# Fitting a minibinder to the loops of a DUF2777 protein

This site on a DUF2777 domain-containing protein mixes greasy side chains, polar groups and charges on a surface built mostly from loops. A binder has to cover the nonpolar parts without stripping water from polar groups and leaving them unpaired.

Target sequence: MKTYQTLSLHDYVNNRGITYQNEYDKGQLTIGGASLPAELIMNVQDPMIEGIPFQFIYQDQGDNIELEGQSLRFPPLEAEALHVVGCSSNGNLYEEISLLREGNVVCETRLSLTDVIEREPAFHDRAAYAFDYIHTVSGINHHLTSNLWLDSLTFSQKVVFDEIRFQDNPFMHIFAMTIQQSDH

Starting 69-residue minibinder: MSLKEKYSKEELEQMEQTMDNIFKIAERRKDDDTVEELKKFYFPEMSDEEKEELYSLFFKKYEKKKEEQ

This is the structural model for those sequences.
């Protein structure tokens, strides 16, 4: 039996990528101001994707992390995998991420996320949420489908870390992260 | 005013990347109407004339990059 620990992104969200229908024009997931339907994400109690639990955030500072080269810091975590829900805009994109312990890099891995408007995964990621429309500044566009993607970053050995460091890539967005721990 | 006069080099490079992505998506979907829809999606504040200039400015560059692969 696998155990999971959801990570709180409350202190780190910096972008509005999901919007309720009455605020459809208030997002900035893409450079054009698009966003995903918040009702379909935030109204799910105890969300799970492929049996993996996630914690989604919706607050004044935002609902996702736009990658700006920042670090996320946590009490020490032991993990055999890191599961990331997110998407890219302006292409199918990937970036190196670093896991650190007490300031030393202990793991470097790759986060790969398919474009929010793609219909099929471009990497080894897979659809976490699929929508038949997307919010835009000019209205709700029912001619485009949209997706949040799940990328699972599996480590060859357990990693203990207290920091995740990102590259500066404003086209990549993280909505939730969950670590997978050993079965015990 | 042309896009080259209105926008910085960095902004134009970002627009080129966006247009390259749009062209790739349209090719995968085999649907030229996708280009127009995605231009509206990514550049909703641009005029119709500016969106047409995006196509004119970057389509030949995209085709040339594709042929060199």
């Amino acid at each position: 039996m696998k155990t999971y620990q959801t990570l709180s992104l409350h202190d780190y969200v910096n972008n509005r990528g999901i919007t309720y229908q009455n605020e459809y024009d208030k997002g900035q997931l893409t450079i054009g101001g698009a966003s995903l339907p918040a009702e379909l994400i935030m109204n799910v109690q105890d969300p799970m994707i492929e049996g993996i639990p996630f914690q989604f955030i919706y607050q004044d500072q935002g609902d996702n992390i736009e990658l700006e080269g920042q670090s996320l810091r946590f009490p020490p975590l032991e993990a055999e995998a890191l599961h990331v829900v997110g998407c890219s805009s302006n292409g199918n994109l990937y970036e190196e991420i670093s896991l650190l312990r007490e300031g030393n890099v202990v793991c470097e891995t790759r986060l790969s996320l398919t474009d929010v408007i793609e219909r099929e995964p471009a990497f080894h990621d897979r659809a976490a949420y699929a929508f038949d429309y997307i919010h835009t500044v000019s209205g709700i566009n029912h001619h485009l489908t949209s997706n949040l993607w799940l990328d699972s970053l599996t480590f060859s050995q357990k990693v203990v870390f207290d920091e995740i460091r990102f590259q500066d890539n404003p086209f990549m967005h993280i909505f939730a992260m969950t670590i997978q721990q050993s079965d015990h | 005013m042309s896009l080259k006069e209105k926008y910085s080099k960095e902004e134009l490079e970002q627009m080129e990347q966006t247009m390259d992505n749009i062209f790739k998506i349209a090719e995968r979907r085999k649907d030229d109407d996708t280009v127009e829809e995605l231009k509206k999606f990514y550049f909703p504040e641009m005029s119709d004339e500016e969106k047409e200039e995006l196509y004119s400015l970057f389509f030949k560059k995209y085709e040339k990059k594709k042929e060199e692969q």

All structures and outcomes here are computed rather than measured, with each mutant judged by how a structure prediction model rates its interface.

The binder meets the site with helix 1, helix 2 and the loop that follows. Each mutant is made from the running best, initially the starting design, and compared with it. Residues belong to the binder unless identified as the target's.

## The end of helix 1 and the helix 2 tyrosine

What do R29N and Y42F do together?

Prediction: The mutant scores below the starting design. R29, on helix 1, hydrogen-bonds to the backbone of target I117 and lies against target R119 despite their like charges. Y42, on helix 2, also rests on target I117. The mutant cannot be placed reliably, so its new contacts are unknown.

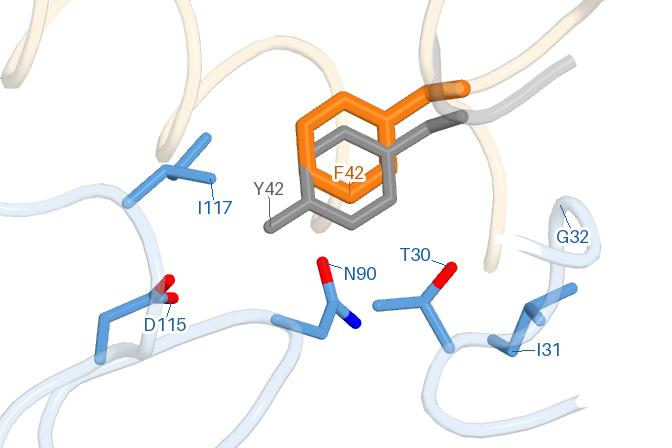
Y42F is shown with the old side chain gray, the new one orange, and target residues including N90, D115 and I117 blue. Each close-up shows one of several predicted models, with close polar atoms joined by dashes; the description keeps to bonds found in a majority of the models.

What if Y42F is paired with R29I?

Prediction: The predicted affinity decreases. Isoleucine has no side-chain hydrogen-bond donor to offer target I117, and phenylalanine lacks tyrosine's hydroxyl. Either loss could matter, but the modelled complex is too uncertain to tell.

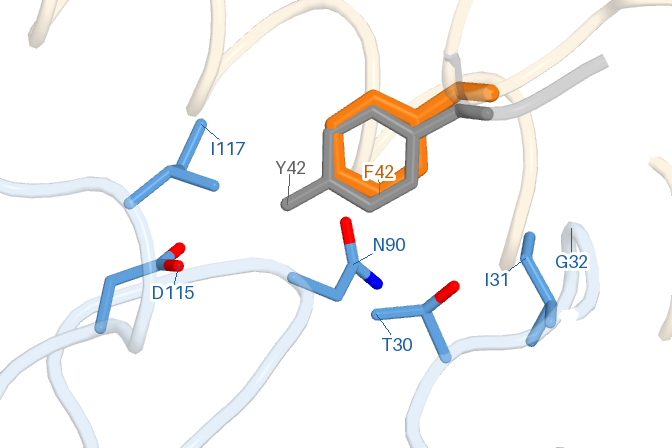
Y42F, laid onto the earlier design's pose, appears near target T30, D115 and I117.

## The middle of helix 1 and its helix 2 neighbours

How does the binder fare with N21F and I25S?

Prediction: It scores far above the starting design and becomes the running best. N21 touched target G91 and hydrogen-bonded to target D115; F21 spreads across target G91, N92, D115, I117 and E118. One turn along helix 1, position 25 trades packing against target I117 for a hydrogen bond to target E118. Y42 now hydrogen-bonds to target D115, while P44 loses contact with target V137. Wider coverage with the aspartate still paired may explain the gain, though neither mutation is isolated.

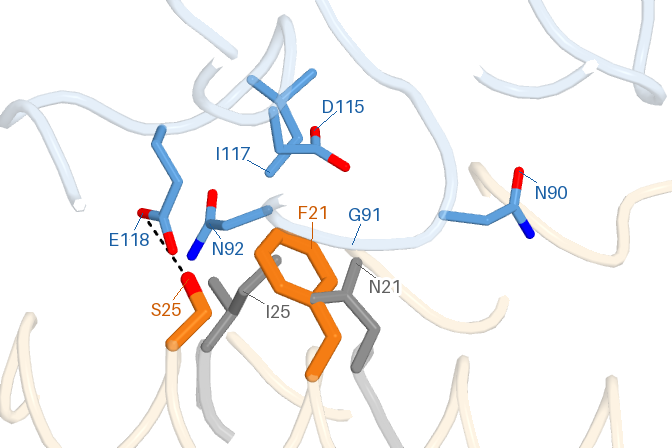
N21F and I25S are drawn with target G91, N92, D115, I117 and E118.

What follows from S25K with L38V?

Prediction: The pair is predicted to be very harmful. Lysine replaces the serine bonded to target E118, and valine shortens a helix 2 side chain resting on target I117. Lysine could in principle pair with the glutamate, but no dependable bound arrangement emerges.

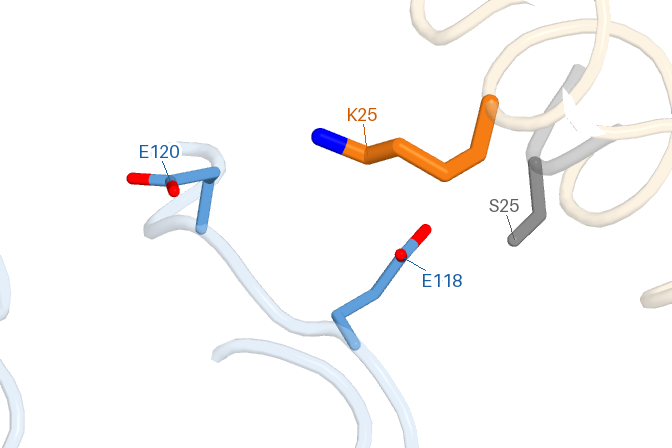
S25K is overlaid on the earlier pose beside target E118 and E120.

Where does R29W with Y42F land?

Prediction: It scores far below the running best. By now R29 also forms a salt bridge with target E118, and Y42 hydrogen-bonds to target D115 and the backbone of target N90. Removing the charge and the hydroxyl plausibly breaks these links, although the mutant's placement is uncertain.

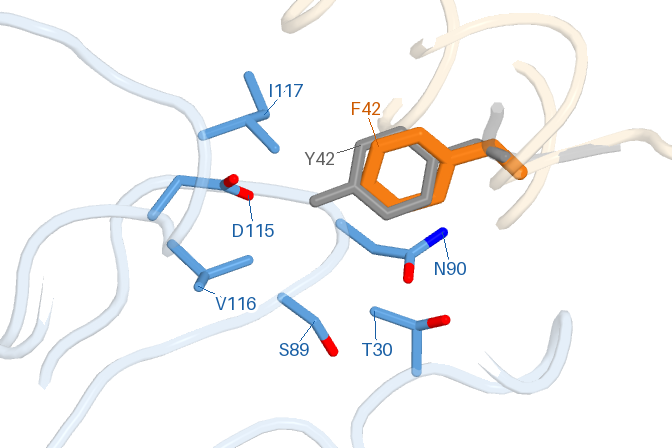
Y42F is superimposed on the earlier pose among target S89, N90, D115 and I117.

What is the effect of S25V and E37I?

Prediction: The predicted affinity decreases sharply. Valine cannot keep serine's hydrogen bond to target E118, and isoleucine replaces a helix 2 glutamate lying against target L144. With no trustworthy model of the complex, this mutant alone cannot say which matters.

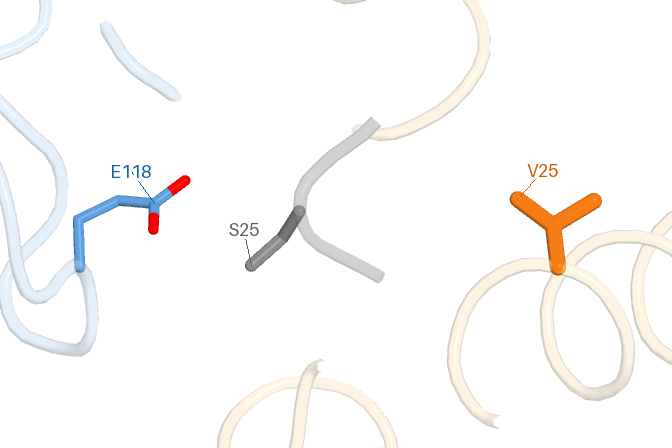
S25V is set onto the earlier pose next to target E118.

## The loop after helix 2 and the flanking helices

How do Q17N and E45F change things?

Prediction: Together they are predicted to be very helpful, and both are carried forward. Neither original residue had a lasting target contact. Now F45, in the loop, lies against target I31, N17 on helix 1 grazes target N90, and P44 regains target V137. A ring meeting an isoleucine suggests useful nonpolar burial, but N17 may contribute too.

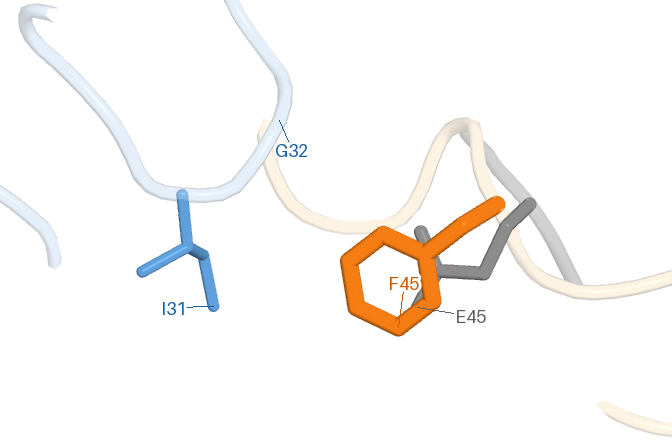
E45F is shown beside target I31 and G32.

What happens with Q14W and F21Q?

Prediction: This mutant scores far below the running best. On helix 1, Q14 rested on target F171 and F21 covered the patch around target G91 and I117. The new contacts cannot be established; flexible, polar glutamine may cover that patch poorly, or tryptophan may be too bulky.

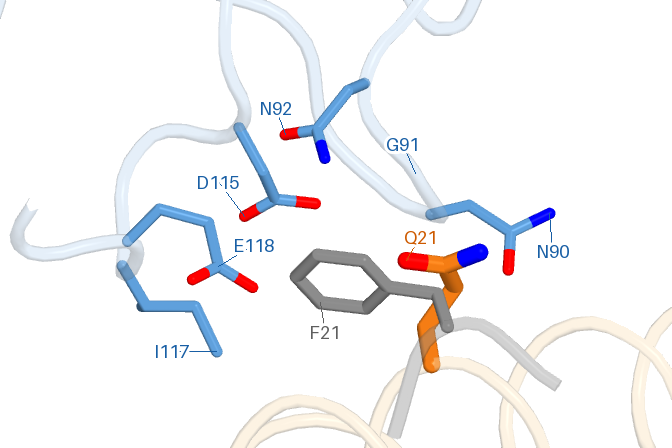
F21Q is drawn with target G91, D115, I117 and E118.

What about S25V with K39I?

Prediction: The predicted affinity increases, making this the running best. V25 gives up serine's hydrogen bond and only brushes target E118. Position 39, on helix 2, has no persistent target contact before or after. F21 also loses target N92, and Y42 loses target T30. These contacts do not explain the gain, but the serine's bond appears dispensable.

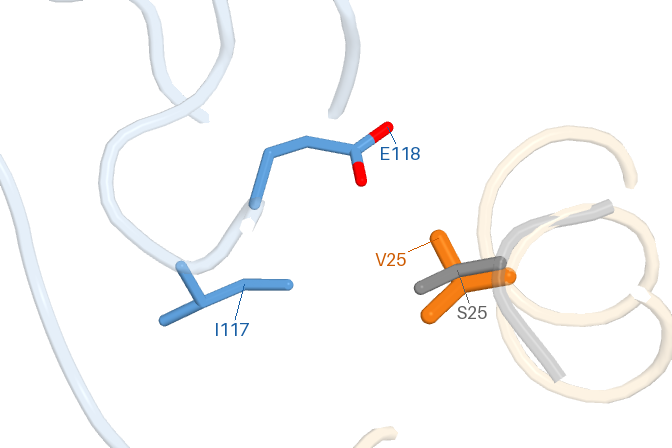
S25V appears alongside target I117 and E118.

How does E37I combine with E68K?

Prediction: The combination is predicted to be strongly harmful. I37 touches target L144 as E37 did, position 68 on helix 3 stays out of contact, and Y42 recovers target T30. The contacts offer no clear cause. E37I has now appeared in two poor mutants, which casts suspicion on it without isolating it.

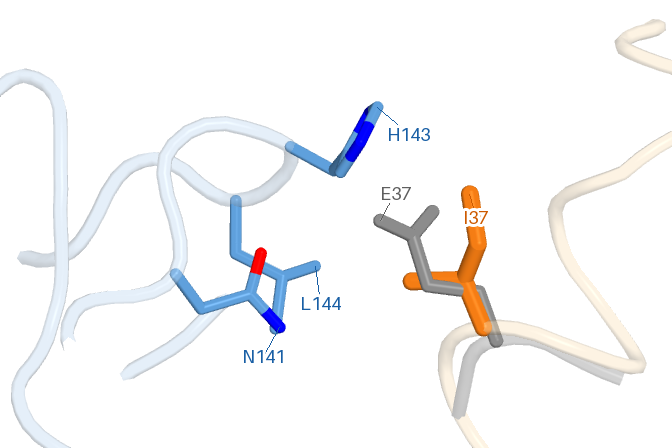
E37I is shown with target N141, H143 and L144.

## The aromatic residues of helix 2 and the loop

What comes of F41Y and Y42H?

Prediction: The predicted affinity decreases greatly. F41, on helix 2, nestles among target T30, A34, I117, I134, T136 and L144, a largely nonpolar setting where a hydroxyl may go unpaired. Histidine may also fall short of Y42's partner, target D115. Both are inferences, as the mutant's position is unresolved.

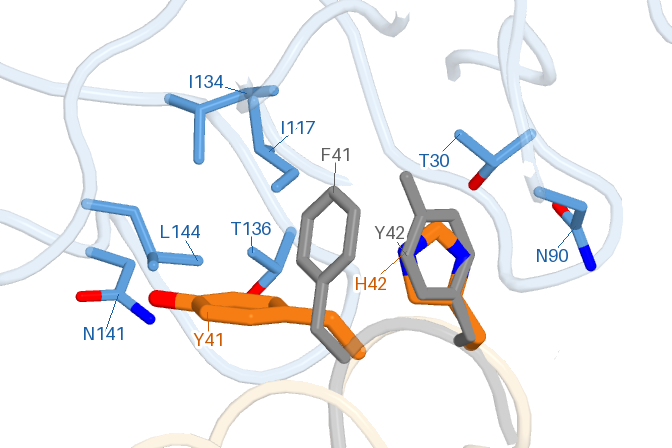
F41Y and Y42H are laid onto the earlier pose near target N90, I117, I134 and L144.

How do F41R and F45Y perform?

Prediction: The mutant scores far below the running best and has no convincing docked structure. Arginine would bring charge into F41's greasy surroundings, a likely cost, while tyrosine adds a hydroxyl to the ring that met target I31.

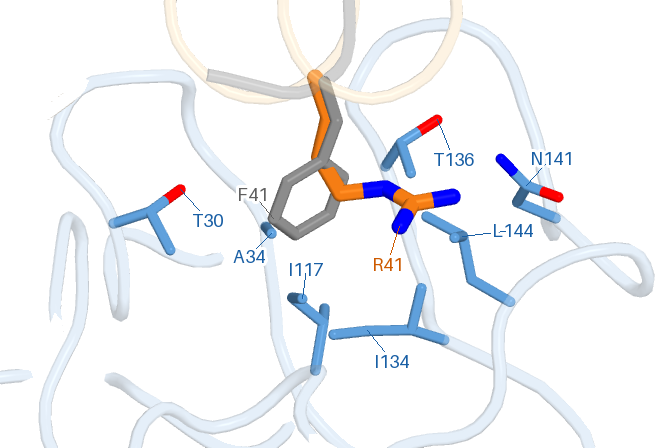
F41R is overlaid on the earlier pose among target A34, I117, I134 and L144.

What results from F21E with F41W?

Prediction: These mutations are predicted to be highly harmful. Glutamate would put negative charge where F21 touched the acidic target D115 and E118. Tryptophan stays aromatic but may overfill F41's space. The model is too unsure of the complex to distinguish these causes.

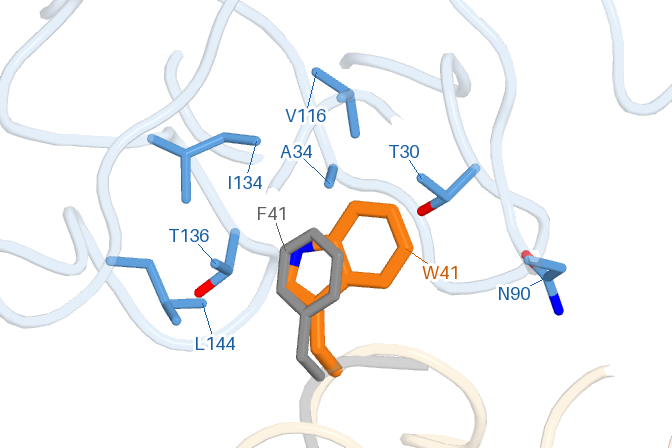
F41W is superimposed on the earlier pose with target T30, I134, T136 and L144.

What do R28L and F45V bring?

Prediction: The predicted affinity decreases markedly. On helix 1, R28's salt bridge to target E118 disappears, as does the loop's contact through F45 with target I31. Neither replacement steadily engages the target, probably because both are shorter and leucine is uncharged. Y42 picks up target T30, evidently without compensating.

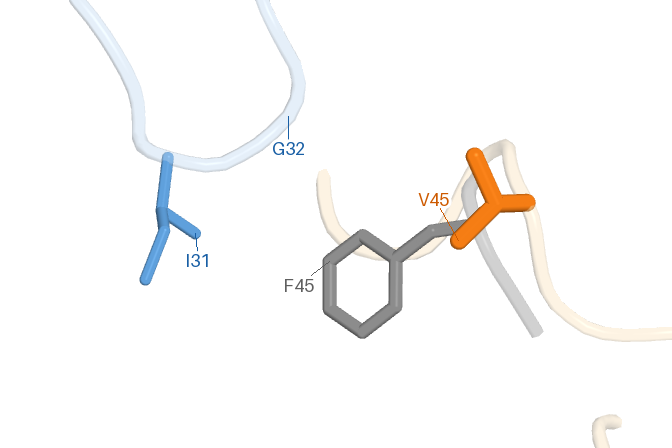
F45V is drawn beside target I31 and G32.

How does helix 2 respond to L38E and Y42K?

Prediction: The design scores far below the running best. L38 lay against target I117 and L144, while Y42 combined ring packing with a hydrogen bond to target D115. No reliable complex is predicted. Burying new charges may cost more than any lysine–aspartate pairing could repay.

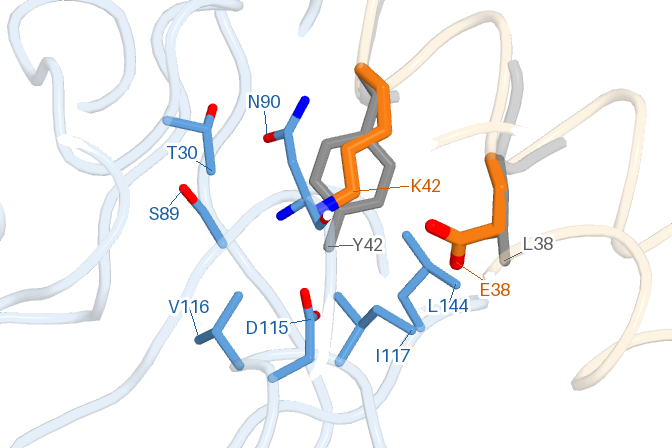
L38E and Y42K are set onto the earlier pose near target D115, I117 and L144.

## The length of helix 1 and the nonpolar patch

What is the outcome of Q14R and F41D?

Prediction: The predicted affinity decreases steeply, and the binder's placement becomes unclear. Arginine alters the residue touching target F171, while aspartate would leave a short, charged group facing target I134 and L144. Every mutant replacing F41 has fared badly, suggesting a close fit for phenylalanine, though each carries a second mutation.

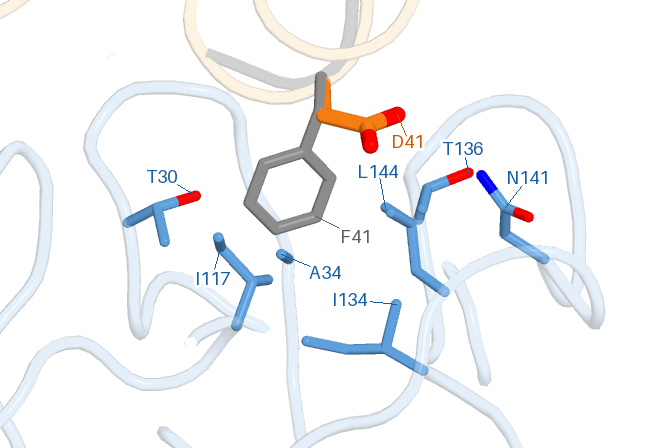
F41D is laid onto the earlier pose among target I117, I134, T136 and L144.

What if the mutations are Q14E and F21H?

Prediction: They are predicted to be very harmful. Position 14 leaves target F171 and only skims target N90. H21 keeps target G91, D115 and E118, even hydrogen-bonding to the aspartate, but loses target N90 and I117. L38 loses target I117 too. The new bond seemingly cannot replace the lost packing.

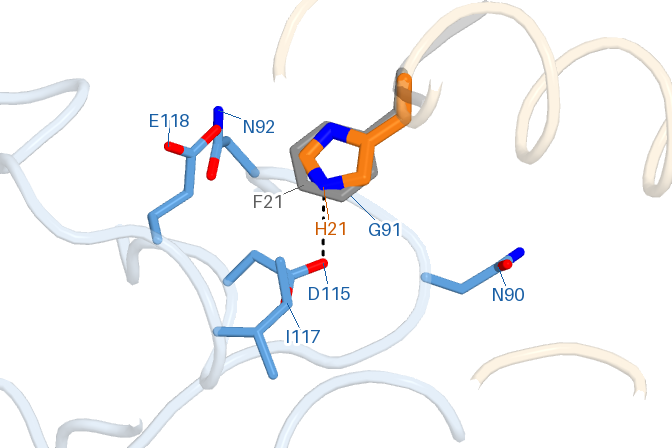
F21H is shown with target N90, G91, D115, I117 and E118.

How do F21P and R28V compare with the running best?

Prediction: The mutant scores far below it, with no well-defined binding position. Proline removes the ring covering target G91 and I117 and may distort helix 1. Valine cannot form R28's salt bridge with target E118.

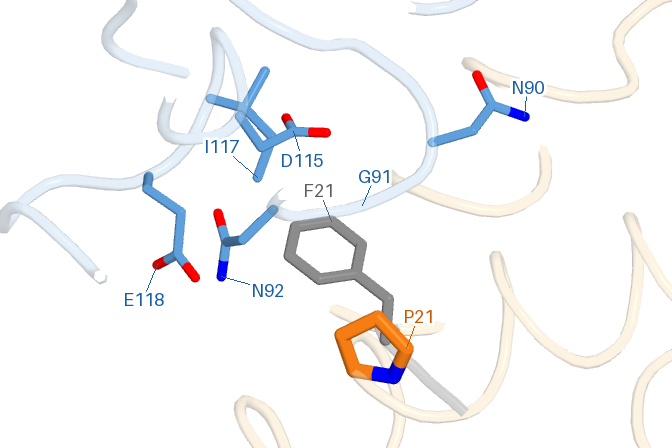
F21P is overlaid on the earlier pose beside target G91, D115 and I117.

## The whole interface

The overall best is the mutant that added S25V and K39I. It scores far above the start, differing from it by Q17N, N21F, I25V, K39I and E45F.

Final sequence: MSLKEKYSKEELEQMENTMDFIFKVAERRKDDDTVEELIKFYFPFMSDEEKEELYSLFFKKYEKKKEEQ

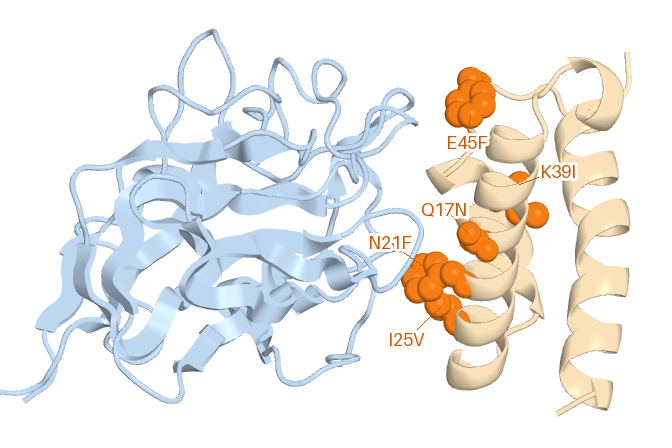
The final complex is shown with the target pale blue, the binder pale orange, and side chains that differ from the start as orange spheres.

What does this target want from a binder?

The predictions favor an aromatic framework: F21 across target G91 and I117, F41 in the nonpolar patch around target I134 and L144, F45 against target I31, and Y42 with its hydroxyl paired to target D115. L38 and P44 add nonpolar packing.

Around these, the favored designs keep polar side chains: T18 bonded to target N90, R28 paired with target E118, R29 reaching the backbone of target I117, Q14 against target F171 and E37 against target L144. Position 25 accommodates serine or valine.

The predictions disfavor charged or polar replacements at 21, 38 and 41, a larger ring at 41, proline within helix 1, isoleucine at 37, and giving up Y42 or either arginine. Because every mutant carries two mutations, these single-position preferences remain inferences.